Q: The target is a bacterial molybdopterin synthase sulfur carrier subunit: MASKTVSVRYFAALREQRGLSEESRQTVAETPAELYEELKAEFGFSLRRDQLRVATNSSYVEMNSPLKEGDVLTFIPPVAGG

The starting binder is an antibody Fv, numbered sequentially along each chain: VH: EVQLVQSGAEVKKPGASVKVSCKASGYTFDGYVYHWVRQAPGQGLEWIGGIFPELDLIFYRRKFQGRVTMTADTSTSTVYMELSSLRSEDTAVYYCARKLYWSPSERDYWGQGTLVTVSS VL: DVQVTQSPSSLSASVGDRVTITCRSSQSFKDDGWGNDLSWYLHKPGKAPQLLIYEVSKRASGVPDRFSGSGSGTDFTLTISSLQPEDFATYYCQQYDDGLLTFGQGTKVEIK

Computed backbone of the complex, before any changes:
């Protein structure tokens, strides 16, 4: 499993739960989905993976897409309220 | 109090580009997505794309991908839409609209519209 | 891409009539916390679109109670219970999904 460095951006509920807006992270995760499960386990995020959308490099991507060295990921939670 | 003020009307020749600005007064960009919608004569409303400056996310309708560029300037609270390789079919009134990110509410503000005319 | 089909494309009505406009989405919303933001707009030439209904059934601020929205799944309805002279306009449904907007084709409501 190859380790890679990515940037993770947190928004709304995830930013509140993490206490940060952005961080650099080394991971062996191969997809955004695997990365989210690592972060959820570590920081106790309450949202399920299927409740999120993910973007890399300014565009939405699939949760099971390949995660690459240097990617800038944003996990996007659903709308609060409603 | 909240206003979206767009740049003035433009007349362009086929093959040129146009860049329309939309300045938001009294607010930061935080939490808002800025959309561009146009209406050609005799046609319905057509979404072009949107930009979410806080997350640096850009959404283009597939039809316009490759011809449209959207940018934002956080220091002036201004978003831009540039449409290149203009054709006569691009003649339309172009609107910017602001929606709160994923919070469905009446916080839906529209600019006054910008007429872009493409003619030889 | 989500497709939104509006019906009818036009109609003629008199002041006081009950008007119903329907909107069908090509895809149901999933129970994943991403709400259905199905909105209705009124649009008159030379003016920006005016939001009437958001979240399927909620009236925007200042919108008269003769306007109501309903629906679920893929089928949505705008109802004007008693048409007024200022209501002659083109109406659009609009679906907001994952940062994307999709407008219906529009329904022109004309005076009979």
């Amino acid at each position: 499993m190859a380790s890679k460095t990515v940037s993770v951006r947190y928004f709304a509920a995830l930013r509140e739960q993490r206490g940060l807006s952005e961080e650099s992270r080394q991971t062996v995760a191969e997809t955004p989905a695997e990365l989210y499960e690592e972060l959820k386990a570590e920081f106790g995020f309450s949202l399920r993976r299927d409740q999120l959308r993910v973007a890399t490099n300014s565009s939405y991507v699939e949760m099971n897409s390949p995660l690459k060295e240097g990617d800038v990921l944003t996990f996007i939670p659903p709308v609060a309220g409603g | 109090e909240v206003q979206l003020v767009q740049s003035g009307a433009e007349v362009k020749k086929p093959g040129a580009s146009v860049k329309v600005s939309c300045k938001a007064s009294g607010y930061t960009f935080d939490g808002y997505v800025y959309h561009w919608v146009r209406q050609a004569p005799g046609q319905g409303l057509e979404w072009i794309g949107g930009i979410f400056p806080e997350l640096d996310l850009i959404f283009y309708r597939r039809k316009f991908q490759g011809r449209v560029t959207m940018t934002a300037d956080t220091s002036t609270s201004t978003v831009y839409m540039e449409l290149s390789s203009l054709r006569s079919e691009d003649t339309a009134v172009y609107y910017c609209a602001r929606k709160l990110y994923w919070s469905p509410s009446e916080r839906d503000y529209w600019g006054q519209g910008t007429l872009v005319t493409v003619s030889s | 891409d989500v497709q939104v089909t509006q019906s009818p494309s036009s109609l003629s009505a008199s002041v006081g009539d009950r008007v119903t406009i329907t909107c069908r989405s090509s895809q149901s919303f999933k129970d994943d916390g991403w709400g259905n933001d199905l909105s209705w707009y009124l649009h008159k030439p030379g003016k920006a679109p005016q939001l009437l209904i958001y979240e399927v059934s909620k009236r925007a601020s200042g919108v008269p109670d003769r306007f109501s929205g309903s629906g679920s799944g893929t089928d949505f309805t705008l109802t004007i219970s008693s048409l007024q002279p200022e209501d002659f306009a083109t109406y659009y449904c609009q679906q907001y999904d994952d940062g994307l907007l999709t407008f219906g084709q529009g329904t022109k409501v004309e005076i009979k």

What is the site like?

A: Target F11, I76, P77, P78 and V79 offer a hydrophobic surface, while R15, R53, S58 and Y60 offer charged and hydrogen-bonding partners. All structures and binding effects here are computed, not measured, and may be mistaken.

Q: Take heavy-chain E to F at position 54, Y to L at position 101 and W to F at position 102. Is binding tighter or looser?

A: E54 touches target F11 and pairs with R15, Y101 contacts target F11, I76 and P77, and W102 rests on target V79. Predicted binding is far looser. No reliable pose emerges, and no single mutation can be blamed.

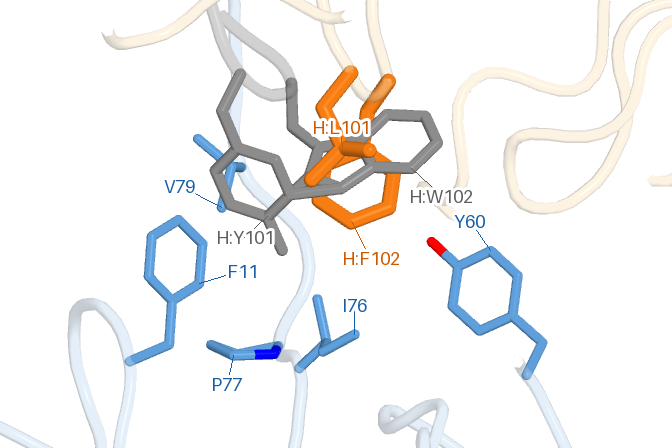
Heavy-chain W to F at position 102 and Y to L at position 101 (old gray, new orange), with target F11, I76 and V79 (blue). Each close-up shows one of several predicted models, with close polar atoms joined by dashes; some don't hold up in repeat predictions, and the text doesn't count them.

Q: Which way do heavy-chain W to Y at position 102 and light-chain G to P at position 33 push binding?

A: W102 meets target V79, and G33 grazes target P78 and V79. Sharply downward, in the prediction. The modelled complex is too uncertain to show why.

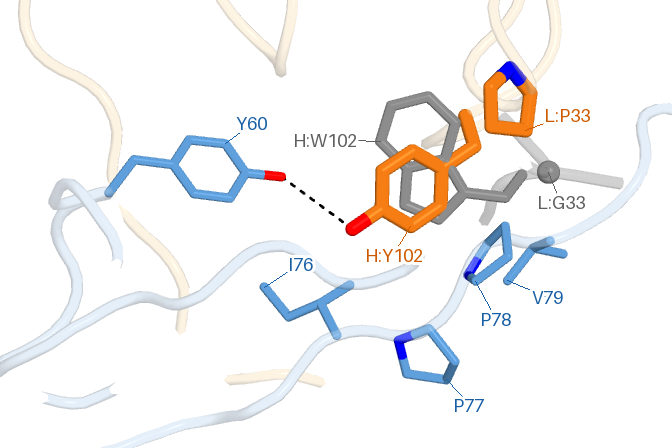
Heavy-chain W to Y at position 102 and light-chain G to P at position 33, with target P78 and V79.

Q: Say we combine heavy-chain L to I at position 55, I to L at position 58 and W to Y at position 102. Gain, loss or no real change?

A: L55 contacts target R9, F11 and T74, I58 pairs backbones with target S58, and W102 touches target V79. A predicted gain, making this the baseline. I55 adds target I76, L58 adds packing against target S58, and Y102 adds target F11, P78 and a hydrogen bond to the P77 backbone. Broader packing may outweigh lost light-chain bonds to target R53 and Q51, though the credit cannot be divided.

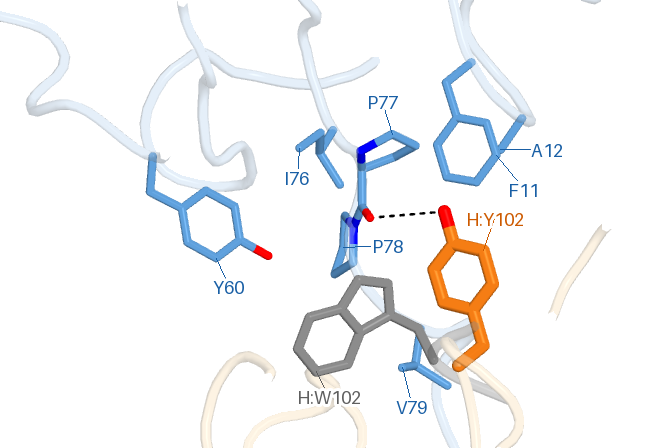
Heavy-chain W to Y at position 102, with target F11, P77, P78 and V79.

Q: Does heavy-chain Y to F at position 102 tighten or loosen binding?

A: Y102 lies against target F11, P78 and V79 and bonds to P77. Neither: predicted binding is similar, so tyrosine stays. Phenylalanine touches target F11, I76 and V79 without the hydrogen bond. The ring seems to matter more than the hydroxyl, although a regained salt bridge from light-chain D32 to target R53 may compensate.

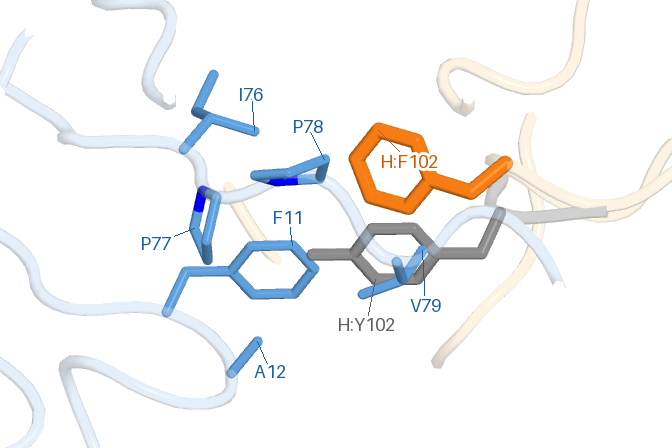
Heavy-chain Y to F at position 102, with target F11, I76 and V79.

Q: Where does heavy-chain S to K at position 103 move binding?

A: S103 has no lasting contact with the target. Upward, by prediction, and K103 joins the baseline. Lysine makes no lasting contact either, so the contacts leave this unexplained.

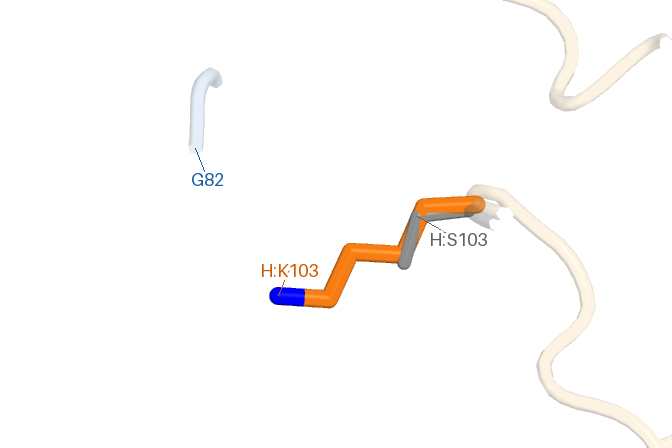
Heavy-chain S to K at position 103, with target G82.

Q: Suppose we make light-chain G to P at position 33 alone. Gain, loss or neither?

A: G33 only brushes target P78 and V79. A predicted loss. Proline sits on target P78 and pairs backbones with V79, while light-chain W34 trades target I76 for Q51. That shift might be costly, but the contacts give no clear cause.

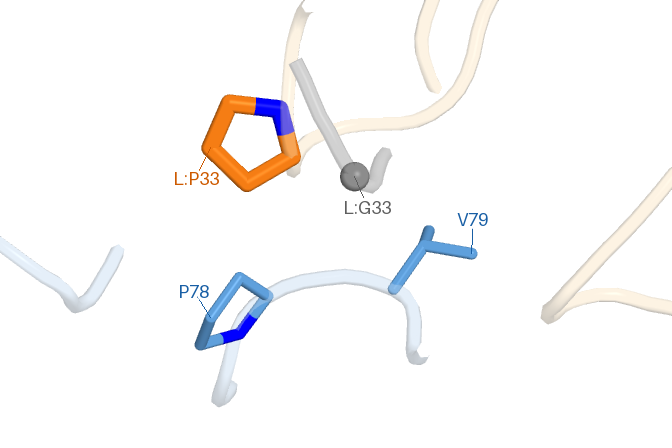
Light-chain G to P at position 33, with target P78 and V79.

Q: Is binding tighter or looser with heavy-chain L to Y at position 58 and F to L at position 59, plus light-chain D to G at position 98?

A: L58 holds target S58, F59 touches target Y60, and D98 forms a salt bridge with target R53. Far looser, as modelled. Y58 and L59 keep their partners, but G98 hardly reaches target R53, and heavy-chain Y102 loses target P77 and P78. Removing the acid may contribute, although light-chain D32 and D97 now pair with that arginine.

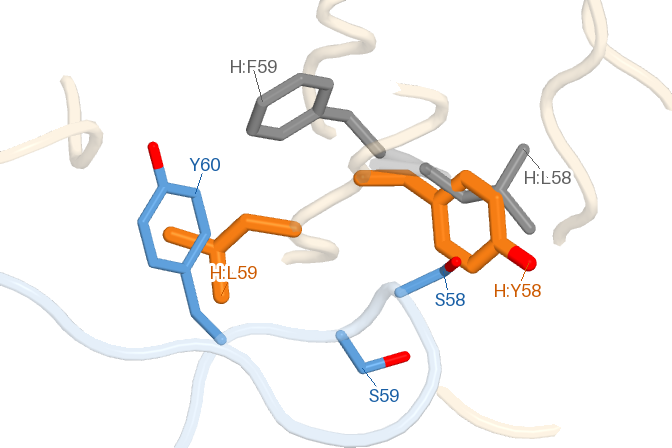
Heavy-chain L to Y at position 58 and F to L at position 59, with target S58 and Y60.

Q: Which way does binding go with heavy-chain L to H at position 57 and Y to F at position 102, plus light-chain W to F at position 34?

A: L57 touches target S59 and Y60, Y102 covers target F11 and P77 through V79, and W34 spans target R53, I76, P77 and P78. Steeply downward in the prediction, with no dependable pose. Since F102 alone is tolerated, suspicion falls on the other two mutations.

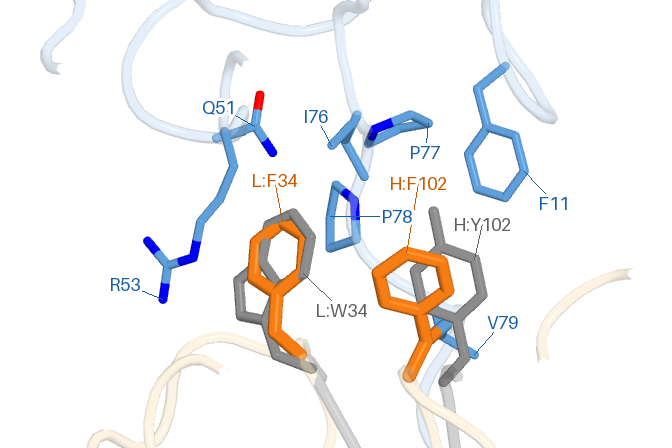
Light-chain W to F at position 34 and heavy-chain Y to F at position 102, with target F11, R53 and P78.

Q: Say we put in heavy-chain I to H at position 55. Gain, loss or no change?

A: I55 nestles against target F11, T74 and I76. A large predicted loss. The variant cannot be placed with confidence, but a polar ring probably suits this largely hydrophobic patch less than leucine or isoleucine does.

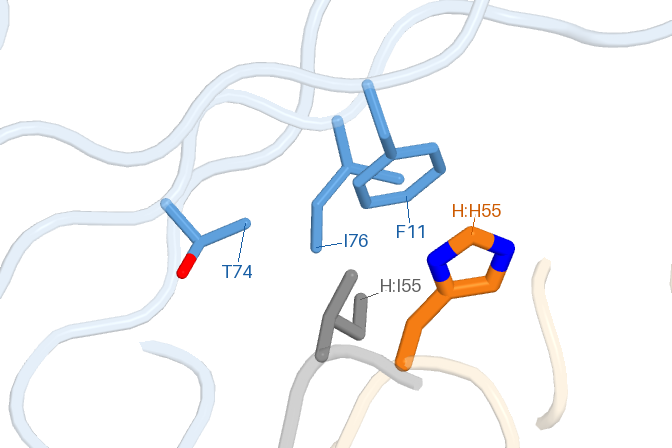
Heavy-chain I to H at position 55, with target F11, T74 and I76.

Q: Do heavy-chain D to S at position 56 and L to N at position 58 tighten or loosen binding?

A: Both old residues hydrogen-bond to target S58. Computed binding is much looser. S56 keeps only a backbone bond, and N58 scarcely meets that serine. A poorer hold on target S58 is a plausible cause.

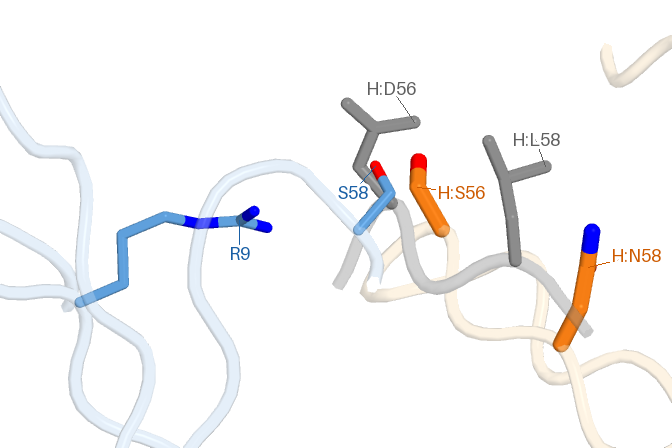
Heavy-chain D to S at position 56 and L to N at position 58, with target R9 and S58.

Q: In which direction does heavy-chain L to G at position 58 push binding?

A: L58 leans on target S58 and pairs with its backbone. Downward, the prediction says. Glycine loses both interactions, and heavy-chain E54 loses its salt bridge to target R15. Glycine can still form backbone bonds, so its flexibility may be unsettling the loop.

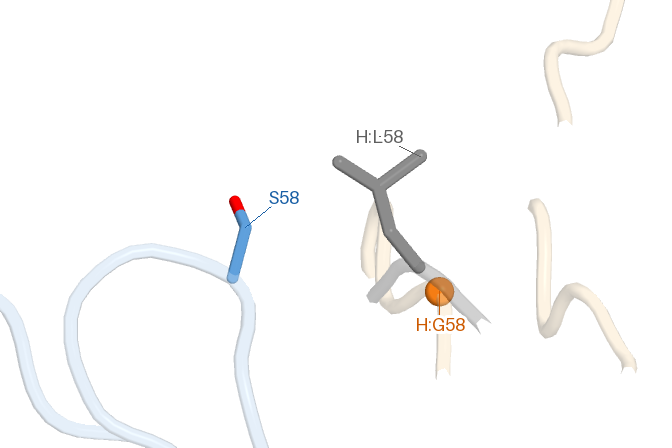
Heavy-chain L to G at position 58, with target S58.

Q: Consider heavy-chain F to Y at position 52 and Y to D at position 102. Gain, loss or neither?

A: Both old rings touch target F11, and Y102 also covers target P77 through V79. A large loss is predicted. Y52 keeps its contact, but D102 makes only a hydrogen bond to the target V79 backbone. Replacing a ring with a charge on hydrophobic surface is the likelier cause.

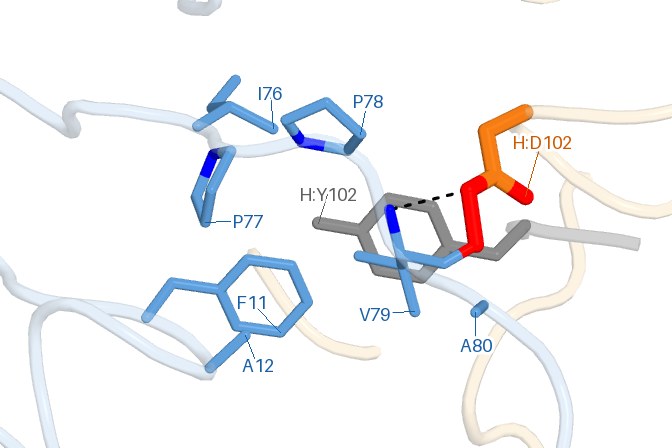
Heavy-chain Y to D at position 102, with target F11, P78 and V79.

Q: Is binding tighter or looser with heavy-chain Y to F at position 101 and light-chain Y to S at position 96?

A: In the baseline, Y101 hydrogen-bonds to target Y60 and touches I76, while Y96 has no persistent target contact. Predicted binding is tighter, and both mutations enter the baseline. F101 lies against target F11 and I76, and S96 still has no steady partner. A less polar ring may suit that patch, though an indirect effect of S96 is possible.

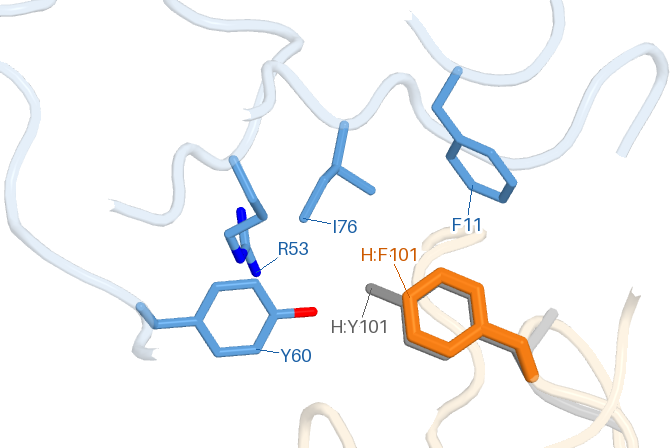
Heavy-chain Y to F at position 101, with target F11, Y60 and I76.

Q: Where do heavy-chain E to W at position 54, L to Q at position 58 and Y to W at position 102 send binding?

A: E54 contacts target F11 and R15, L58 holds target S58, and Y102 covers target F11 and P77 through V79. Far downward, as computed. W54 loses the salt bridge, Q58 keeps only the backbone bond, and W102 touches only target I76. Lost charge pairing and lost packing may both count.

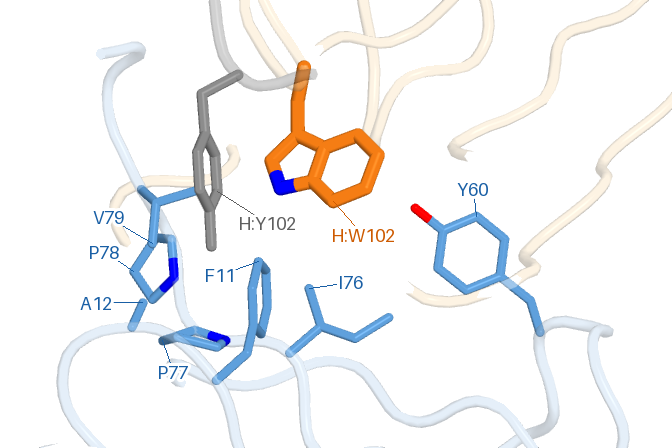
Heavy-chain Y to W at position 102, with target F11, I76 and V79.

Q: Say we pair heavy-chain E to M at position 54 with light-chain W to V at position 34. Gain, loss or no change?

A: E54 touches target F11 and pairs with R15, while W34 spans target R53, I76, P77 and P78. A large modelled loss. M54 keeps only target F11, and V34 just grazes target R53. The missing charge, the missing ring or both are probably responsible.

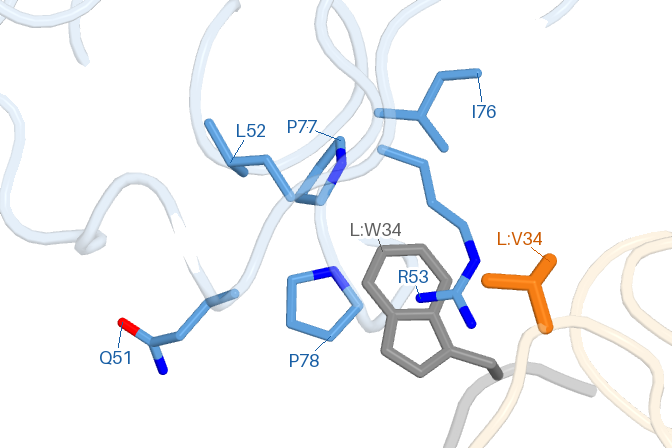
Light-chain W to V at position 34, with target R53, I76 and P78.

Q: On this baseline, does light-chain G to P at position 33 tighten or loosen binding?

A: G33 now skims target V79. Neither: predicted binding is about equal, so glycine stays. Proline again rests on target P78 without benefit, and its earlier cost apparently depends on the surrounding sequence.

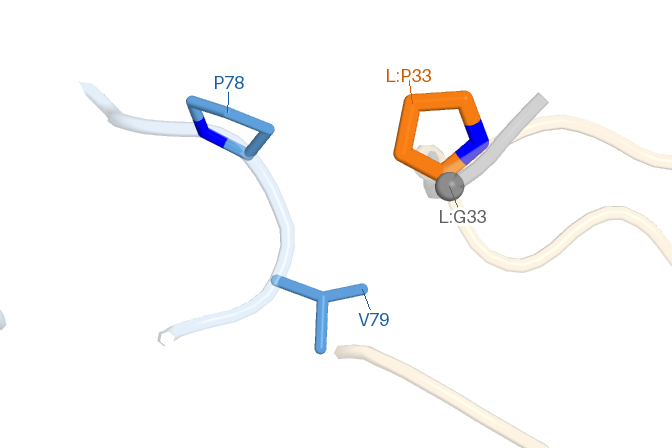
Light-chain G to P at position 33, with target P78 and V79.

Q: Which design comes out best overall?

A: This one, predicted to bind far better than the start: VH: EVQLVQSGAEVKKPGASVKVSCKASGYTFDGYVYHWVRQAPGQGLEWIGGIFPEIDLLFYRRKFQGRVTMTADTSTSTVYMELSSLRSEDTAVYYCARKLFYKPSERDYWGQGTLVTVSS VL: DVQVTQSPSSLSASVGDRVTITCRSSQSFKDDGWGNDLSWYLHKPGKAPQLLIYEVSKRASGVPDRFSGSGSGTDFTLTISSLQPEDFATYYCQQSDDGLLTFGQGTKVEIK

It carries heavy-chain I55, L58, F101, Y102 and K103 with light-chain S96, and its interface is modelled with confidence.

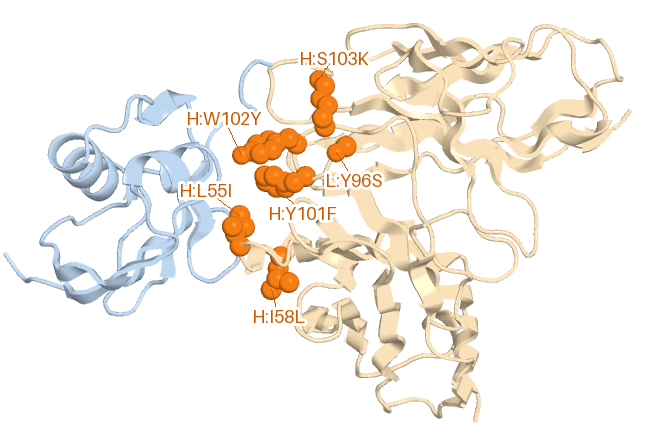
The final complex, with the target pale blue, the binder pale orange and the mutated side chains as orange spheres.

Q: What does this target want from a binder?

A: The predictions favor hydrophobic cover for target F11 and I76 through V79: an aliphatic residue at heavy-chain position 55, phenylalanine at 52 and 101, tyrosine or phenylalanine at 102, and light-chain W34. Around that core, they favor heavy-chain D56 and L58 holding target S58, heavy-chain L57 and F59 against target Y60, and acids at heavy-chain 54 and light-chain 98 facing target R15 and R53. Many of these preferences rest on combined mutations.

They disfavor histidine at heavy-chain 55 and glycine at 58, as well as combinations that put a charge at heavy-chain 102, shrink light-chain W34 or remove those acids. Proline at light-chain 33 adds contact but brings no predicted gain.